The target is the ATP synthase epsilon chain from Acetobacteraceae.

Target sequence: MRLTIATPDALLLEQDGVVSLRAEDESGTFGIMAGHVPFLTALTPSVVSWRDENGREKHCAVRGGLLTVRDGQQIAIATRQAFLGDDIARLEDKLRAGIAAAEESERTERVAAAQMQAAAIRRIMGLLRPGLAGPGRRGAP

Starting nanobody, numbered sequentially along the chain: QVQLQESGGGLVQAGGSLRLSCAASGNVSVSGSMGWYRQAPGKEREFVAAIYGGGRTFYADSVKGRFTISRDNAKNTVYLQMNSLKPEDTAVYYCASMIRGYWGQGTQVTVSS

Predicted complex (target, then binder):
């Protein structure tokens, strides 16, 4: 089988000679071998692992994504973030850190959006000067 | 050491039934993703059925509605119930640990017309 792993910015991996792959979706852990029926699933944040023709195992942590199987031979993973490595435990740590960073970025964006809305409301209320003093509706995120 | 061992193959008439068993041993567990594949003479090995860790099942279109994959975690065994057998189902049937990428030795199924 041929495995591809891509982010929006880059093709991270393209490897032939994959004999098996294991991954995780919301239903649990699953495996794919050559000749598998067409398959589409959403991956959890997890470590994807595969074995080559030489019996070597390789690993990639993914921060969610989509996995597709086509023609029983082609496995494609599209993910927002991925980490290649040899140590599952270290990959899980990198994944945990990546999730935390993404959550922090999302919180910061929500706070900034709320502050912009509050500032816009105060500006509008300032323009409607007579009789509309101070409806300080949203002082916090 | 044998890690996957198939049994229950044999000769059967068209329209008949067989139940294949796959006993796992060693460090191989059937609680993960397990599958059945088959290979007819002069053909590539093809997918038949899979059961995933969460119990979700998949079947090739050619066997859907006729074959049922199941497992017994206590016996560390996976099963393929094959009903309404056709001559086209004649093959060596292989059990696979899809998590580990391991194959069994295969069991012959022959369906006579």
């Amino acid at each position: 089988m041929r495995l591809t792993i891509a982010t929006p910015d880059a093709l991270l991996l393209e490897q032939d000679g994959v004999v098996s792959l294991r991954a995780e979706d919301e239903s649990g852990t699953f495996g794919i071998m050559a000749g598998h029926v067409p398959f589409l699933t959403a991956l959890t944040p997890s470590v994807v692992s595969w074995r080559d023709e030489n019996g070597r195992e390789k690993h990639c942590a993914v921060r969610g994504g989509l996995l597709t199987v086509r023609d029983g031979q082609q496995i494609a993973i599209a993910t927002r973030q991925a980490f290649l490595g040899d140590d599952i435990a270290r990959l899980e740590d990198k994944l945990r850190a990546g999730i935390a960073a993404a959550e922090e970025s999302e919180r910061t964006e929500r706070v900034a959006a709320a502050q912009m809305q509050a500032a816009a409301i105060r500006r509008i209320m300032g323009l409607l000067r007579p009789g509309l003093a101070g409806p300080g509706r949203r002082g916090a995120p | 050491q044998v890690q996957l061992q198939e049994s229950g193959g044999g000769l059967v008439q068209a329209g008949g039934s067989l139940r294949l068993s796959c006993a796992a041993s060693g460090n191989v567990s059937v609680s993960g993703s397990m599958g059945w594949y088959r290979q007819a003479p002069g053909k590539e090995r093809e997918f038949v059925a899979a059961i995933y860790g969460g119990g979700r099942t998949f079947y090739a279109d050619s066997v859907k509605g006729r074959f049922t994959i199941s497992r017994d975690n206590a016996k560390n065994t996976v099963y393929l119930q094959m009903n309404s057998l056709k001559p086209e189902d004649t093959a060596v049937y292989y059990c696979a640990s899809m998590i580990r990428g391991y194959w069994g030795q295969g069991t012959q199924v022959t369906v006579s017309s």

All structures and outcomes here are computed predictions, and none has been checked by experiment.

Trial 1 is Y52V+R56H+G101W. The binder's Tyr52, in CDR2, rests against target Phe30 and Phe39 and hydrogen-bonds to His36, while its Arg56 and Gly101 only graze the target. The way I see it, the combination is a predicted loss for binding. No reliable pose emerges. Valine lacks both the ring and the polar group of tyrosine, which may matter, but the other mutations could share the blame.

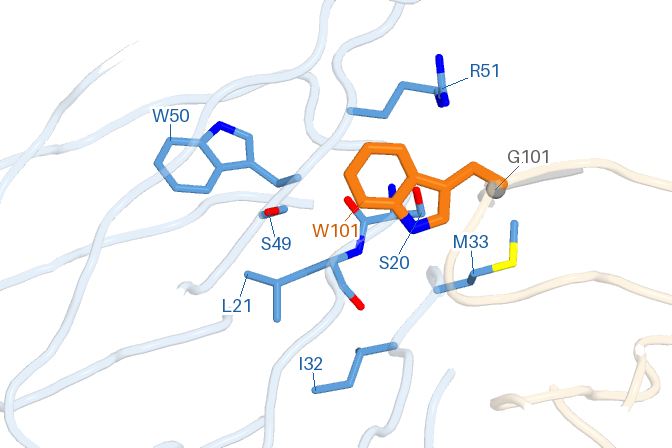
G101W laid onto the earlier pose near target Ser20, Met33 and Arg51, with the old side chain gray, the new one orange and target residues blue. These views use one predicted model apiece and draw its polar contacts as dashes; the description keeps to bonds found in a majority of the models.

Trial 2 is M98E+R100D, in CDR3. The binder's Met98 lies against target Gly31, Ile32 and Met33, and the backbone of its Arg100 hydrogen-bonds to target Arg51. The pair reduces predicted affinity. The binding mode becomes uncertain, perhaps because a carboxylate is costly to bury on that nonpolar patch.

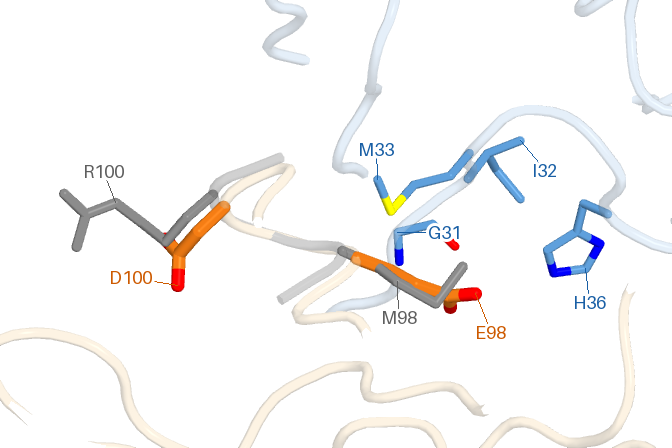
M98E+R100D with target Gly31, Ile32, Met33 and His36.

Trial 3, Y52I+G101P+Y102S, again replaces the binder's ring beside target Phe30 and Phe39, along with two CDR3 residues that make only glancing contact. It is predicted to impair binding severely. The model finds no dependable pose. Isoleucine, like valine, cannot hydrogen-bond to target His36, and proline may also distort CDR3.

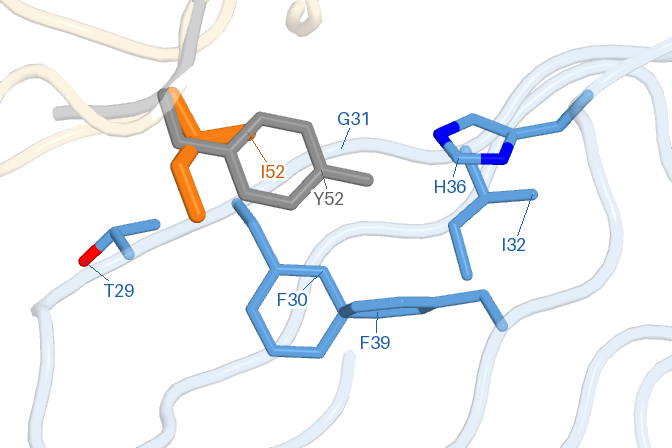
Y52I laid onto the earlier pose beside target Phe30, His36 and Phe39.

Trial 4, Y52H+I99H, changes the same tyrosine together with the binder's Ile99, which touches target Arg22, Thr29 and Phe30. If the binder takes on both, its engagement is expected to be greatly enhanced, and this becomes the current lead. His52 keeps the contacts with target Phe30 and Phe39 and the hydrogen bond to His36, while His99 leans on target Arg22. A polar aromatic ring seems to suit position 52, though the contacts do not explain so large a gain or show which histidine supplies it.

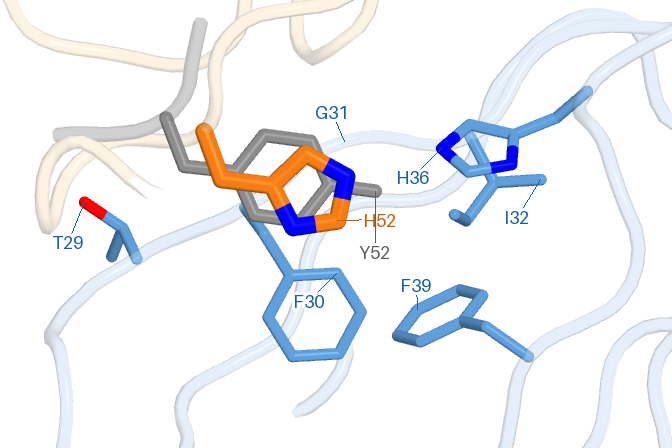
Y52H beside target Phe30, His36 and Phe39.

Trial 5 is G53R+R56V+H99T. The binder's Gly53 pairs backbone to backbone with target Thr29, its Arg56 brushes target Phe39 and Leu40, and its His99 meets target Arg22. I read this as a predicted loss against the current lead. Thr99 still reaches Arg22, but Arg53 trades the backbone bond for contact with target Ser27 and Gly28, and His52 leaves both phenylalanines. The bulky arginine may displace CDR2.

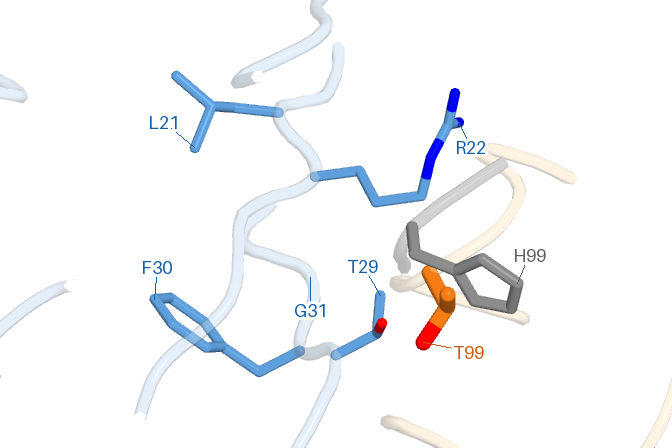
H99T near target Arg22, Thr29 and Phe30.

Trial 6 is A50P+G54K+Y102M. All are marginal contacts: binder Ala50 with target His36, Gly54 with target Ser27 and Thr29, and Tyr102 with target Arg51. These substitutions sharply reduce predicted affinity. No trustworthy pose remains. Proline can disrupt a strand and replacing glycine can strain a turn, so the cause may lie in the binder's own shape.

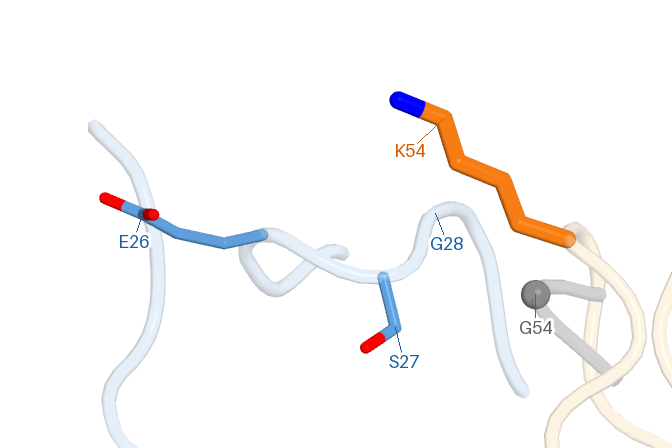
G54K near target Glu26, Ser27 and Gly28.

Trial 7, S33K+G54A+R56Y, combines two peripheral CDR2 positions with the binder's Ser33, in CDR1, which sits against target Phe30 and Gly31 and hydrogen-bonds to the Gly31 backbone. It is expected to impair binding badly. The model cannot place the binder with confidence. Lysine may be too long for the serine's niche, although Gly54 is also lost.

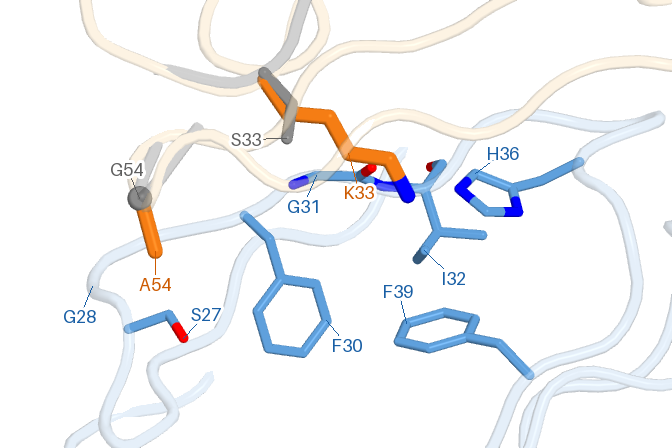
S33K+G54A laid onto the earlier pose near target Ser27, Phe30 and Gly31.

Trial 8 is A96T+M98T. The binder's Ala96 just reaches target Met33, while its Met98 spans target Gly31, Ile32, Met33 and His36. With these mutations, engagement is predicted to be impaired. Both threonines touch Met33, and Thr98 hydrogen-bonds to the Gly31 backbone, but Ile32 and His36 drop out of its reach. A new hydrogen bond apparently does not replace methionine's long nonpolar chain.

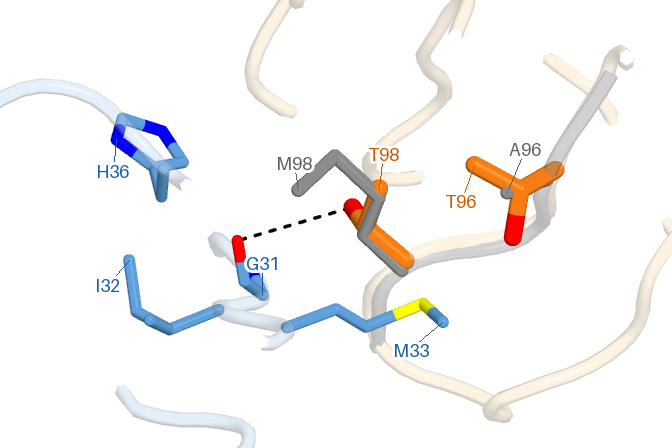
A96T+M98T with target Gly31, Ile32, Met33 and His36.

Trial 9 is V28I+R100Y+Y102K. The binder's Val28 has no consistent target contact, its Arg100 bonds through the backbone to target Arg51, and its Tyr102 skims that same arginine. To my eye this is a predicted gain, and it becomes the current lead. Tyr100 keeps the backbone bond and lies against target Arg22, and binder Gly101 gains a backbone bond to target Ser20. A neutral ring plausibly suits these arginines better than another positive charge. Ile28 makes no steady contact and Lys102 puts like charge near Arg51, so not every mutation need be helping.

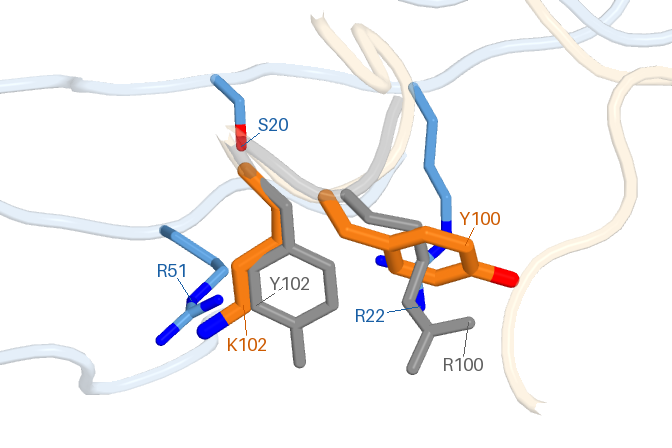
R100Y+Y102K near target Ser20, Arg22 and Arg51.

Trial 10 is F58L+Y100S. The binder's Phe58, in CDR2, covers target His36, Val37 and Phe39, and its Tyr100 rests on target Arg22. The pair greatly reduces predicted affinity. Leu58 retains only Phe39, Ser100 loses Arg22, the pose moves, and binder His52 loses its hydrogen bond to target His36. Shrinking both rings probably removes support at separate parts of the interface.

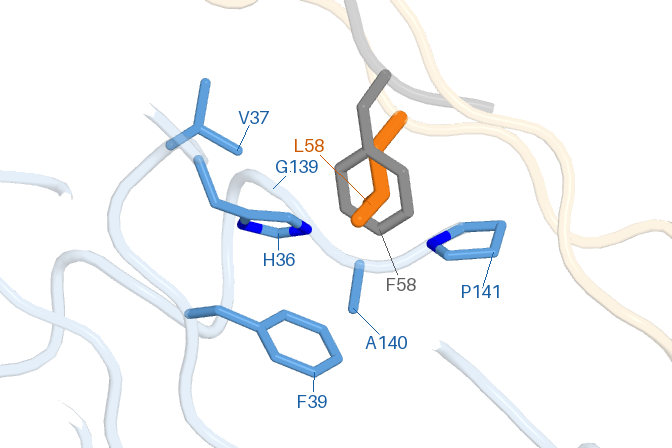
F58L near target His36, Val37 and Phe39.

Trial 11, G54S+F58L+K102I, alters Phe58 alongside the binder's Gly54, near target Ser27, and Lys102, near target Arg51. It is predicted to weaken binding a great deal. Ser54 hydrogen-bonds to the Ser27 backbone and Ile102 removes the like charge, yet Leu58 again gives up target His36 and Val37. That recurring loss suggests a need for phenylalanine's broad face, though no trial isolates it.

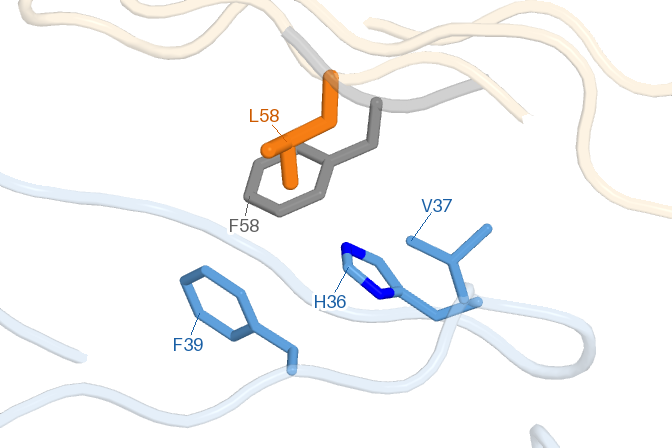
F58L with target His36, Val37 and Phe39.

Trial 12, S33N+F58W, enlarges the binder's serine at target Gly31 and its phenylalanine over target His36, Val37 and Phe39. Engagement is expected to be severely impaired. No convincing pose is found. Either site may be too snug for a larger side chain.

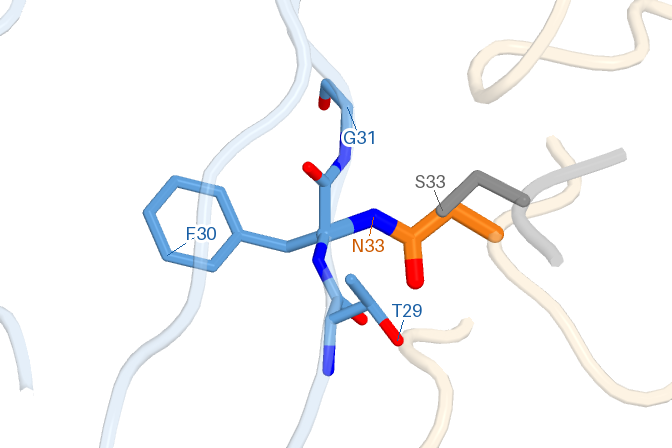
S33N near target Thr29, Phe30 and Gly31.

Trial 13, G54D+Y100W, replaces the binder's glycine near target Ser27 and its tyrosine on target Arg22. As I see it, this is a large predicted loss. Trp100 keeps the tyrosine's contacts, Asp54 touches Ser27, and binder Arg56 gains a salt bridge with target Asp25, while Met98 loses target His36. These changes hardly explain the drop. Every variant lacking Gly54 fares much worse, hinting that the loop needs glycine's backbone freedom.

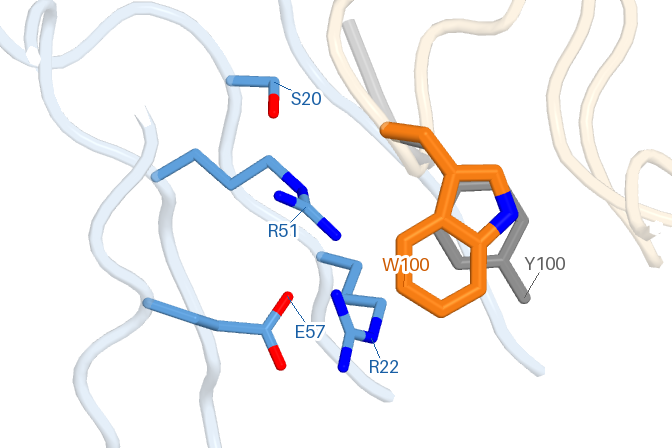
Y100W near target Ser20, Arg22, Arg51 and Glu57.

Trial 14 is Y59A+S97R. The binder's Tyr59 and Ser97 lightly touch target Val37 and Met33, respectively. The substitutions strongly reduce predicted affinity. Neither new residue holds a contact, and the pose shifts. The effect may be indirect, through weaker support for CDR2 or extra positive charge in CDR3.

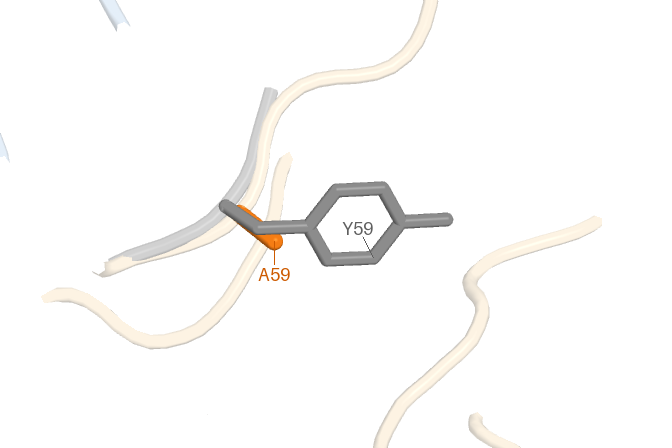
Y59A, with the old binder laid onto the new pose and no target residue close enough to draw.

Trial 15 is S97E+H99Q. The binder's Ser97 grazes target Met33, and in the current lead its His99 contacts target Arg22, Thr29 and Phe30, with a hydrogen bond to Thr29. The pair is predicted to improve binding and is kept. Gln99 preserves that bond and the contact with Arg22 and Phe30, while Glu97 stays peripheral. A few neighboring contacts disappear, so the gain has no obvious structural explanation. Glutamate may offset the positive charge around CDR3.

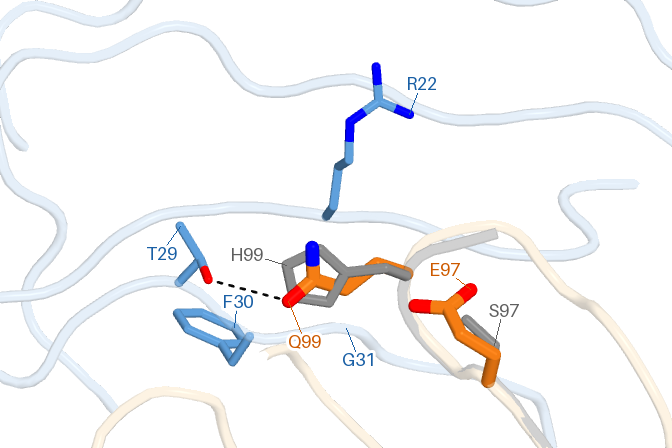
S97E+H99Q near target Arg22, Thr29 and Phe30.

This is the best design overall, carrying V28I+Y52H+S97E+I99Q+R100Y+Y102K. It has a confidently modelled interface and is predicted to bind far better than the start.

Final sequence: QVQLQESGGGLVQAGGSLRLSCAASGNISVSGSMGWYRQAPGKEREFVAAIHGGGRTFYADSVKGRFTISRDNAKNTVYLQMNSLKPEDTAVYYCAEMQYGKWGQGTQVTVSS

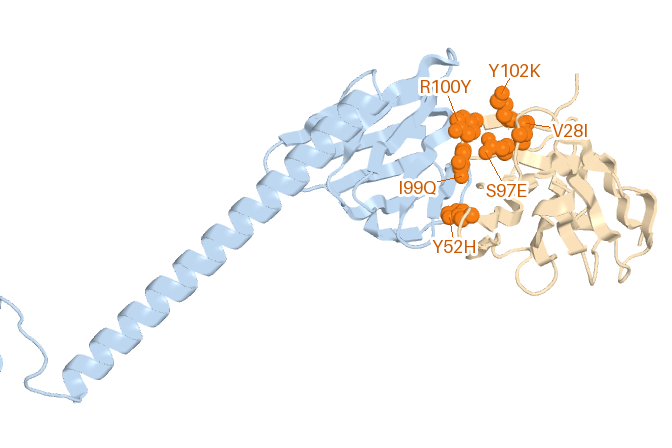
The final complex, with the target pale blue, the binder pale orange and side chains that differ from the start as orange spheres.

The predictions favor a binder that covers the target from Thr29 to Phe39. On the binder, that means a polar ring at 52, preferably histidine, against target Phe30, His36 and Phe39, with phenylalanine at 58 beside it. A small serine at 33 and a long nonpolar methionine at 98 meet target Gly31, while glycines at 53 and 54 let CDR2 approach closely. Glutamine at 99 and tyrosine at 100 suit the region around target Arg22. Framework residues Tyr37, Phe47 and Trp103, never varied, hold the target's Met33 to Val37 loop.

The predictions disfavor aliphatic residues at 52, resizing 33 or 58, replacing either CDR2 glycine, and short or charged residues at 98. Because mutations always come in groups, each preference is an inference, and an added hydrogen bond or salt bridge is no guarantee of a better design.